Editing a nanobody against a stress-response A/B barrel protein

The target was a stress-response A/B barrel domain-containing protein from Lachnospiraceae.

Target sequence: MINHIVMWKLKDFAEGRTKDENIDLLINGYEELKKHIPQIKDAYIKKNIEPKDGNFDTILFTRFNNKEEMESYLNHPEHKKYSALCKKLREDRASVDFED

Starting nanobody, numbered sequentially rather than by an antibody scheme: QVQLVESGGGLVQPGGSLRLSCAASGSLSSMDLVGWYRQAPGEQRESVASMLDGDITFYADSVKGRFTISRDNAKNTVALQMNSLKPEDTAVYYCHASKFGSRGNPDYWGQGTQVTVSS

A model of the two together, with the target as the first chain:
């Protein structure tokens, strides 16, 4: 199984919305996106419960059967649009991929 | 608070086209998700097409390449262009809008418009 983890730190204000509004958009928007991408074996997106020094605002966990399915997901047209939305809203991004 | 009214339904032959329109009483540009659902007799209501943040579009596999969702902010409408219609597309089509928030995501539904594809 391939595990793909992404964390974002969001801008305080972007695209006419507050940080919390943009977090809600990303979380609920991802729930809609994942209905249309069957390669995702498991996924969740969560908000950080309390900001602390060094903490990011959100985490996205996704899981795939193999690297080919992960690459198919990353290249999915609607995933690319979601990623572009995220780029407009985020100030920082961290990610890790690992196999189990 | 937001009222949605669909129009453009009707009877059409297989292979034909229809354009559905949804007018809103409140601003659609303030909604996070707008879209179209359909329900055939005895079936569960299913998502047909949706638009997140006015840009990101999703389509059911059964309509992909045939249906196109669009939004006109000046007219405060969302539309569904339906081409190459099949008998399987026969259903009541509902306009839907949602605003995301920490206290739940209120959903707004139209009353529906019938689409019948029959020879």
């Amino acid at each position: 199984m391939i595990n793909h983890i992404v964390m974002w730190k969001l801008k305080d204000f972007a695209e006419g919305r507050t940080k919390d509004e943009n977090i809600d958009l990303l979380i609920n928007g991802y729930e809609e996106l994942k209905k249309h991408i069957p390669q995702i074996k498991d996924a969740y997106i969560k908000k950080n419960i309390e900001p602390k020094d060094g903490n990011f605002d959100t985490i996205l966990f996704t899981r795939f059967n193999n690297k080919e399915e992960m690459e198919s997901y990353l290249n999915h047209p609607e995933h690319k649009k979601y990623s572009a939305l995220c780029k407009k809203l985020r100030e920082d991004r961290a990610s890790v991929d690992f196999e189990d | 608070q937001v009222q949605l009214v669909e129009s453009g339904g009707g009877l059409v032959q297989p292979g034909g086209s229809l354009r559905l329109s949804c007018a809103a009483s409140g601003s659609l540009s303030s909604m996070d998700l707008v879209g179209w659902y359909r329900q055939a007799p005895g079936e569960q209501r299913e998502s047909v097409a949706s638009m997140l943040d006015g840009d990101i579009t999703f389509y059911a596999d059964s309509v992909k390449g045939r249906f196109t969702i669009s939004r006109d902010n000046a007219k405060n409408t969302v539309a569904l262009q339906m081409n190459s219609l099949k008998p399987e597309d026969t259903a009541v089509y509902y306009c839907h809008a949602s605003k995301f928030g920490s206290r739940g995501n209120p959903d707004y539904w139209g009353q529906g418009t019938q689409v019948t594809v029959s020879s």

All structures and binding effects were computed predictions, not measurements.

Step 1. Engagement of the target by the Ile56Val + Phe100His variant was predicted to wane. In the binder's CDR2 loop, Ile56 had rested against target Lys81, Tyr82 and Leu85, whereas the shorter valine reached only Lys81. In CDR3, position 100 exchanged target Leu25 and Asn28 for Asp24. Reduced nonpolar contact may have outweighed new hydrogen bonds from the binder's framework. The starting design remained the incumbent, the best so far and the base for further edits.

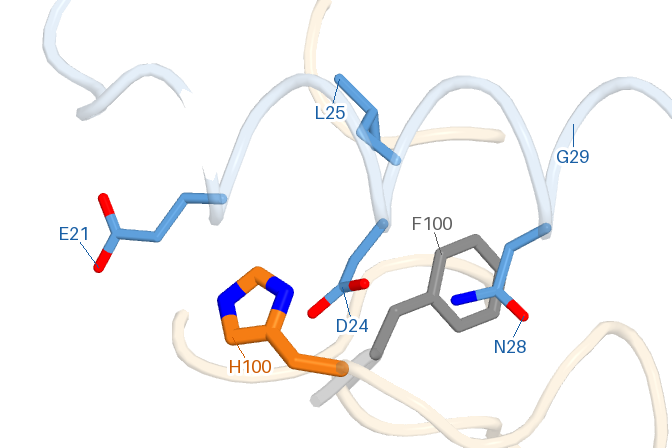
Phe100His near target Asp24, Leu25 and Asn28, with the old side chain gray, the new one orange and target residues blue. Only one of the repeated predictions is pictured each time, with dashes for its possible hydrogen bonds; the text counts only contacts that most of the models share.

Step 2. Following Asp32Asn + Phe100His + Pro106Val, the complex showed improved predicted binding. Binder Asn32, in CDR1, kept target Leu25 and added Asn28, while binder His100 lay against target Asp24, Ile27 and Asn28. Binder position 106 made no lasting contact before or after. Framework Tyr37 gained hydrogen bonds to target Glu32 and Lys35, and framework Ser47 to Glu32. Removing a negative charge near an acidic stretch of helix may have helped, though no edit was tested alone. This variant became the incumbent.

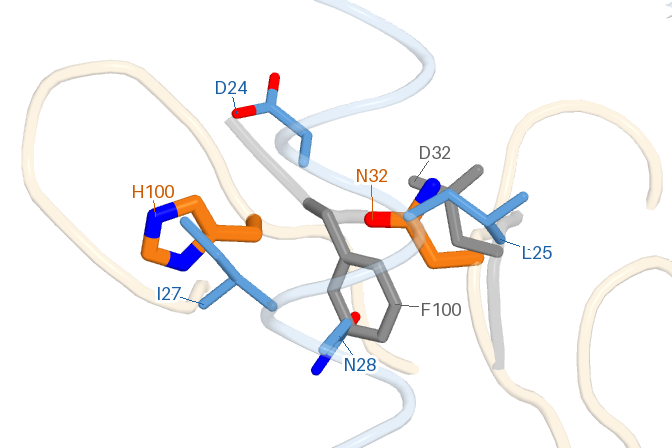
Phe100His and Asp32Asn near target Asp24, Leu25, Ile27 and Asn28, with the old binder overlaid on the new pose.

Step 3. The Asp53Phe + Thr57His variant looked, in the model, like a far worse binder than the incumbent. Binder Asp53 had formed a salt bridge with target Arg17 and touched Leu25, and binder Thr57 had made a backbone hydrogen bond to target Lys81. The variant could not be placed reliably on the target. Phenylalanine cannot form a salt bridge, which offered a plausible explanation. Both edits were dropped.

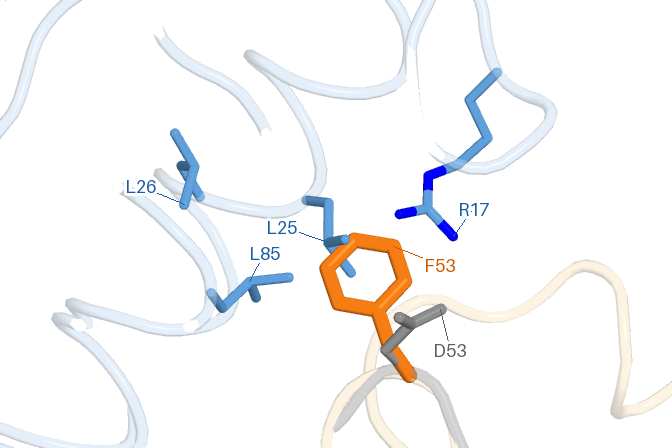
Asp53Phe overlaid on the earlier pose, near target Arg17, Leu25 and Leu85.

Step 4. Lys99Gly + Asn105Asp left the nanobody a much weaker predicted binder, and the incumbent stood. Binder Lys99 had only grazed target Asn28, but binder Asn105 had hydrogen-bonded to target Glu31. The new contacts were uncertain. Aspartate would have faced that glutamate with a like charge, and glycine may have loosened CDR3.

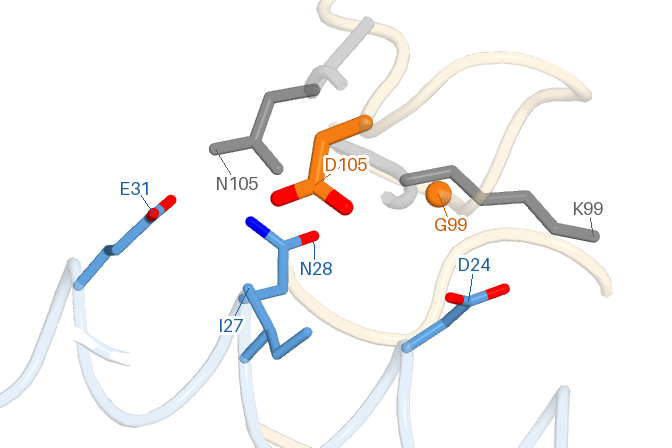
Asn105Asp and Lys99Gly overlaid on the earlier pose, near target Asn28 and Glu31.

Step 5. Carrying Ser29Arg + Ser98Arg, the nanobody was predicted to bind far worse than the incumbent. Binder position 29 had no stable contact in either form. Binder Ser98 had hydrogen-bonded to target Asn28, which the arginine merely brushed. Hydrogen bonds also disappeared from binder Tyr37, Ser47 and Tyr59 to target Glu32, His36 and Glu78, respectively, suggesting that added bulk had disturbed the wider fit. Neither edit was kept.

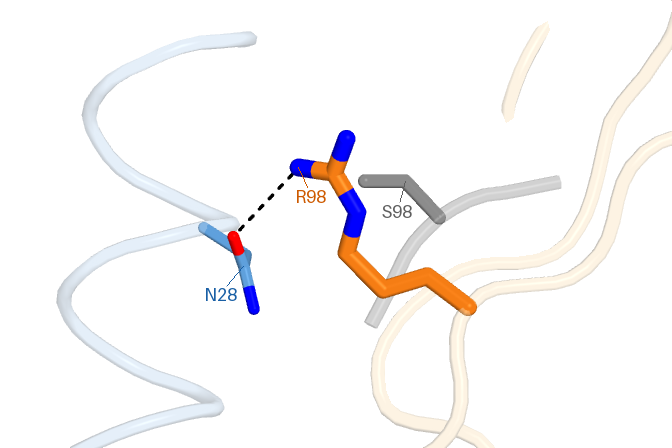
Ser98Arg beside target Asn28.

Step 6. Engagement by the Leu33Asn + Ser50His variant fell sharply in the prediction. Binder Leu33 and Ser50 had both sat against target Glu32, with the serine also hydrogen-bonding to it. No dependable arrangement emerged for the variant. Histidine may have crowded a space suited to a small hydroxyl, while asparagine gave up leucine's nonpolar surface. The incumbent was retained.

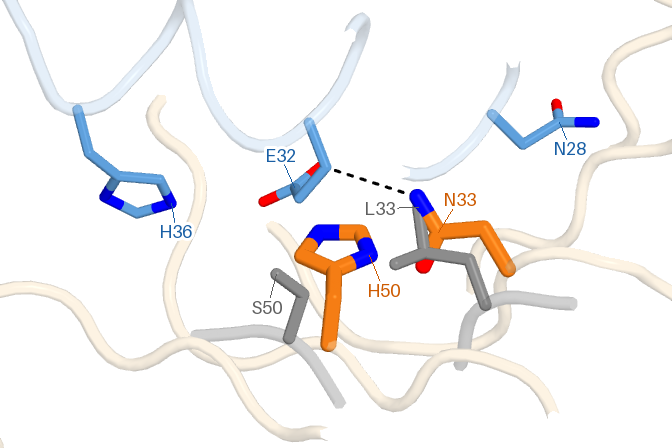
Leu33Asn and Ser50His near target Asn28, Glu32 and His36.

Step 7. The His100Gln + Gly101Pro variant looked like a worse binder than the incumbent in the model, and was set aside. Of the histidine's target partners, Asp24, Ile27 and Asn28, glutamine kept only Asp24. Proline covered that same patch, where glycine had only skimmed Asp24. The local contacts therefore did not readily explain the decline, although binder Tyr59 lost its backbone hydrogen bond to target Glu78.

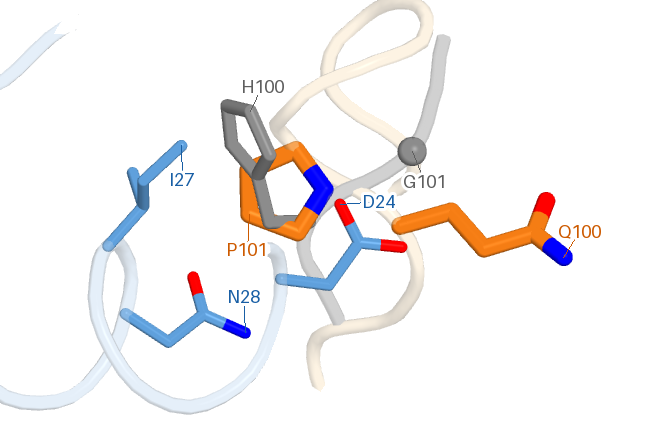
His100Gln and Gly101Pro near target Asp24, Ile27 and Asn28.

Step 8. Ser50Asn + Phe58Tyr + Ser98Ile made the nanobody a far weaker predicted binder. Binder Ser50 and Ser98 had hydrogen-bonded to target Glu32 and Asn28, respectively, and binder Phe58 had nestled among target Glu32, Leu33, His36 and Glu78. The variant's placement was unresolved. Enlarging either serine could have spoiled a close polar contact, and the tyrosine hydroxyl may have been hard to accommodate. None of the edits was retained.

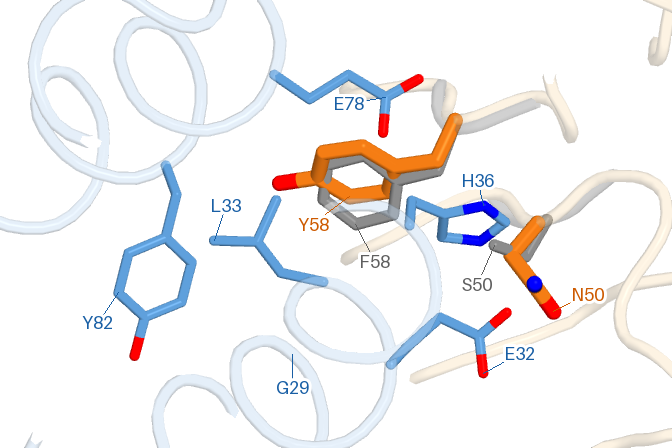
Phe58Tyr and Ser50Asn overlaid on the earlier pose, near target Glu32, Leu33, His36 and Glu78.

Step 9. Carrying Ser50Gly + Phe58Ser, the nanobody was expected to bind much worse than the incumbent, which stayed in place. Again the model gave no trustworthy complex. Glycine removed the hydroxyl facing target Glu32, and serine could offer little of the ring's cover over target Leu33. Together with step 8, this suggested that the region tolerated only a narrow range of side chains.

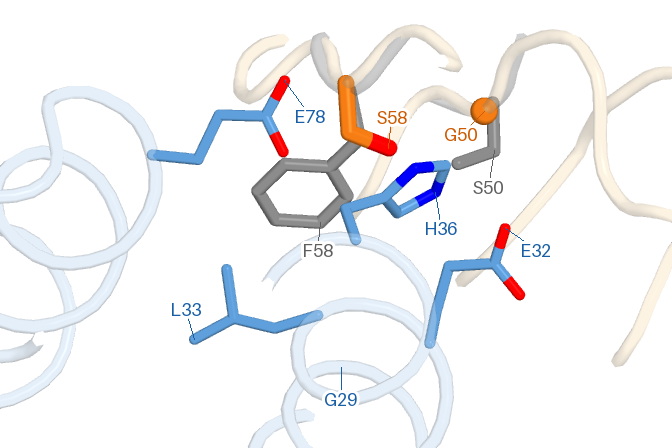
Phe58Ser and Ser50Gly overlaid on the earlier pose, near target Glu32, Leu33 and His36.

Step 10. Predicted engagement by the Leu52Tyr + Asn105Phe variant waned steeply. Binder Leu52 had lain over target Leu25 and Gly29, where the absence of a glycine side chain allows a close approach, and binder Asn105 had hydrogen-bonded to target Glu31. The new contacts could not be assigned, but either aromatic ring might have been too large or rigid for its site. Both edits were discarded.

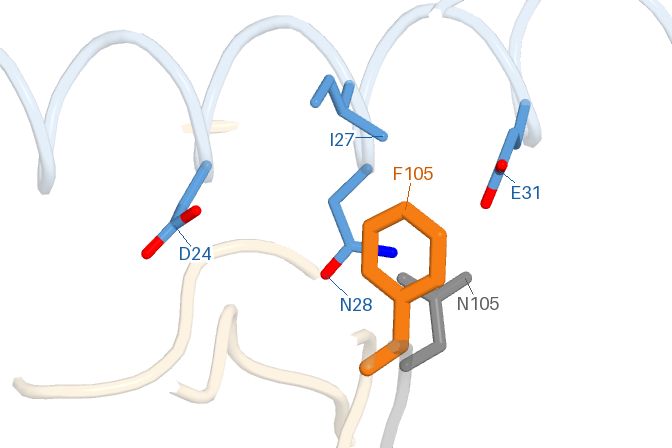
Asn105Phe overlaid on the earlier pose, near target Ile27, Asn28 and Glu31.

Step 11. Following Phe58Leu + Gly101Asn, the complex showed improved computed binding. Binder Leu58 kept the ring's contacts with target Leu33 and Glu78, but not those with Glu32 and His36. Binder Asn101, like the glycine, only grazed target Asp24. Elsewhere, binder Leu33 reached target Asn28 and binder Tyr37 settled against target Glu32. A smaller but still hydrophobic residue at 58 may have let its neighbours fit better, although Asn101 could also have contributed. Both edits passed into the incumbent.

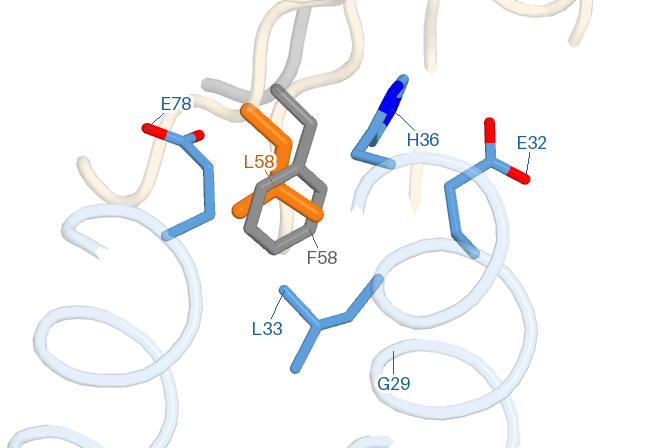
Phe58Leu near target Glu32, Leu33, His36 and Glu78.

Step 12. The Leu58Lys + Tyr59Asn + Asn105Thr variant looked like a far poorer binder in the prediction, and was not kept. Binder Leu58 had touched target Leu33 and Glu78, binder Tyr59 had made a backbone hydrogen bond to that glutamate, and binder Asn105 had bonded to target Glu31. With no reliable structure for the variant, one possible cause was the cost of burying lysine's charge against a leucine.

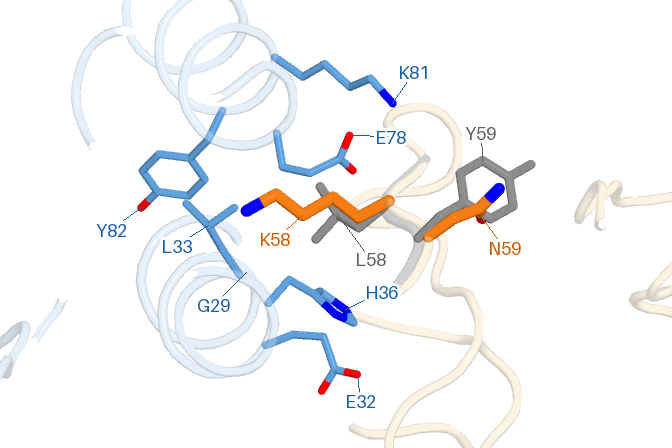
Leu58Lys and Tyr59Asn overlaid on the earlier pose, near target Leu33, Glu78 and Lys81.

Step 13. Leu58Asn + Asn105Ser left a much weaker binder by prediction, and the incumbent held. The variant's orientation was uncertain. Asparagine resembles leucine in shape but is polar, so it probably suited target Leu33 poorly. Serine at binder position 105 may also have been too short to keep the hydrogen bond to target Glu31.

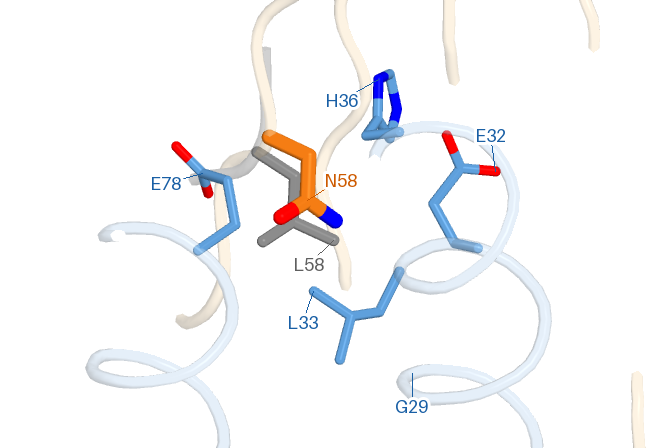
Leu58Asn near target Glu32, Leu33 and Glu78.

Step 14. Carrying Leu58Val + Tyr59Phe, the nanobody bound far worse than the incumbent in the model. It found no convincing position on the target. The bond from binder Tyr59 to target Glu78 had involved the backbone, so phenylalanine could in principle have preserved it. The shorter valine may instead have failed to reach target Leu33, though a role for the lost tyrosine hydroxyl could not be excluded. Both edits were dropped.

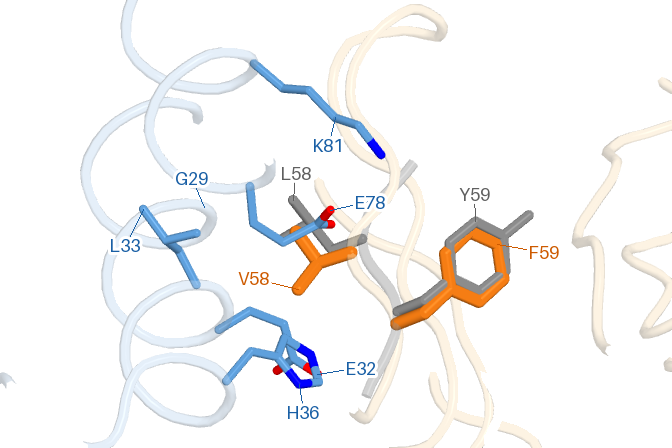
Leu58Val and Tyr59Phe overlaid on the earlier pose, near target Leu33, Glu78 and Lys81.

Step 15. Engagement by the Ile56Val + Asn105Leu variant was predicted to intensify. Binder Ile56 by now touched only target Leu85, and valine preserved that contact, whereas in step 1 it had lost partners. Binder Leu105 traded the hydrogen bond to target Glu31 for close contact with Asn28 and Glu31, perhaps along their carbon atoms. Binder His100 gained a hydrogen bond to target Asp24. These gains apparently outweighed the contacts lost from binder Asp53 to target Leu25 and from binder Leu58 to target Glu78. The variant became the incumbent.

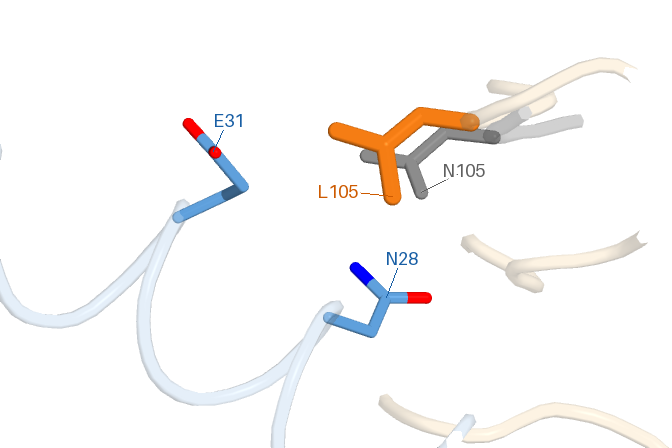
Asn105Leu beside target Asn28 and Glu31.

Step 16. Following His100Phe + Leu105Ser, the complex showed severely impaired predicted binding. Binder Phe100 touched target Asp24, Leu25 and Asn28, but the histidine's hydrogen bond to Asp24, backbone bond to Asn28 and contact with Ile27 were gone. Binder Ser105 kept none of leucine's contacts, and binder Asn32 and Leu33 both parted from target Asn28. Despite added CDR2 contacts, the hold on this helix seemed to have loosened. Neither edit was kept.

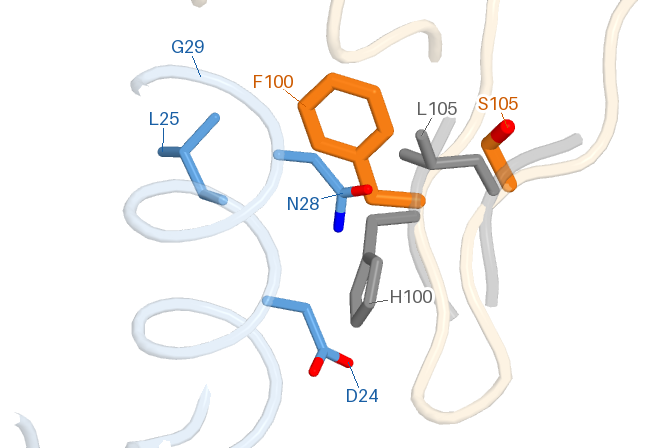
His100Phe and Leu105Ser near target Asp24, Leu25 and Asn28, with the old binder overlaid on the new pose.

The best design overall came from step 15 and carried Asp32Asn + Ile56Val + Phe58Leu + Phe100His + Gly101Asn + Asn105Leu + Pro106Val. It was predicted to bind far better than the start, with a confidently modelled interface.

Final sequence: QVQLVESGGGLVQPGGSLRLSCAASGSLSSMNLVGWYRQAPGEQRESVASMLDGDVTLYADSVKGRFTISRDNAKNTVALQMNSLKPEDTAVYYCHASKHNSRGLVDYWGQGTQVTVSS

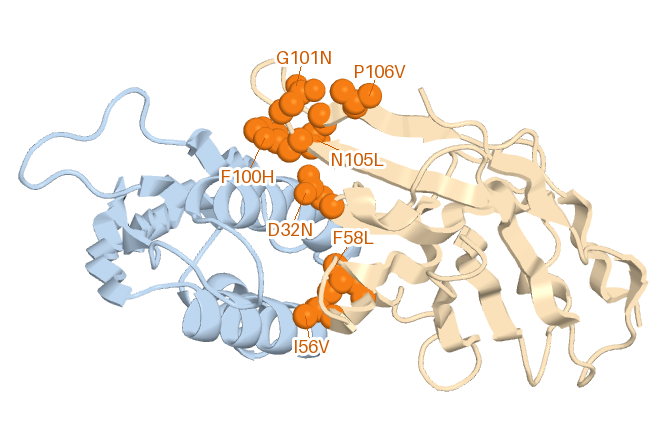
The whole final complex, with the target pale blue, the binder pale orange and side chains that differ from the start as orange spheres.

The predictions favored a binder that followed the target helix from Asp24 to His36 with closely fitted, uncharged side chains. Target Glu32 took hydrogen bonds from binder Tyr37, Ser47 and Ser50, all bearing hydroxyls, while target Asp24 and Asn28 met the polar cluster of binder Asn32, Ser98 and His100. Leucines at binder positions 33, 52, 58 and 105 supplied nonpolar cover. Beyond that helix, binder Asp53 and Lys64 formed salt bridges with target Arg17 and Glu78, respectively, and binder Val56 met target Leu85. Backbone hydrogen bonds tied binder Thr57 and Tyr59 to target Lys81 and Glu78.

The predictions disfavored variants that replaced binder Ser50 or Asp53, enlarged Leu52 or Ser98, made binder Leu33 polar, or gave up His100 once it was established. Binder position 58 fared best as leucine and tolerated phenylalanine, whereas shorter, more polar or charged residues accompanied large losses. Position 105 fared best as leucine and tolerated asparagine, whereas variants with an acid, an aromatic ring or a small hydroxyl side chain there did badly. Because every edit came with others, these preferences remained inferences from combinations.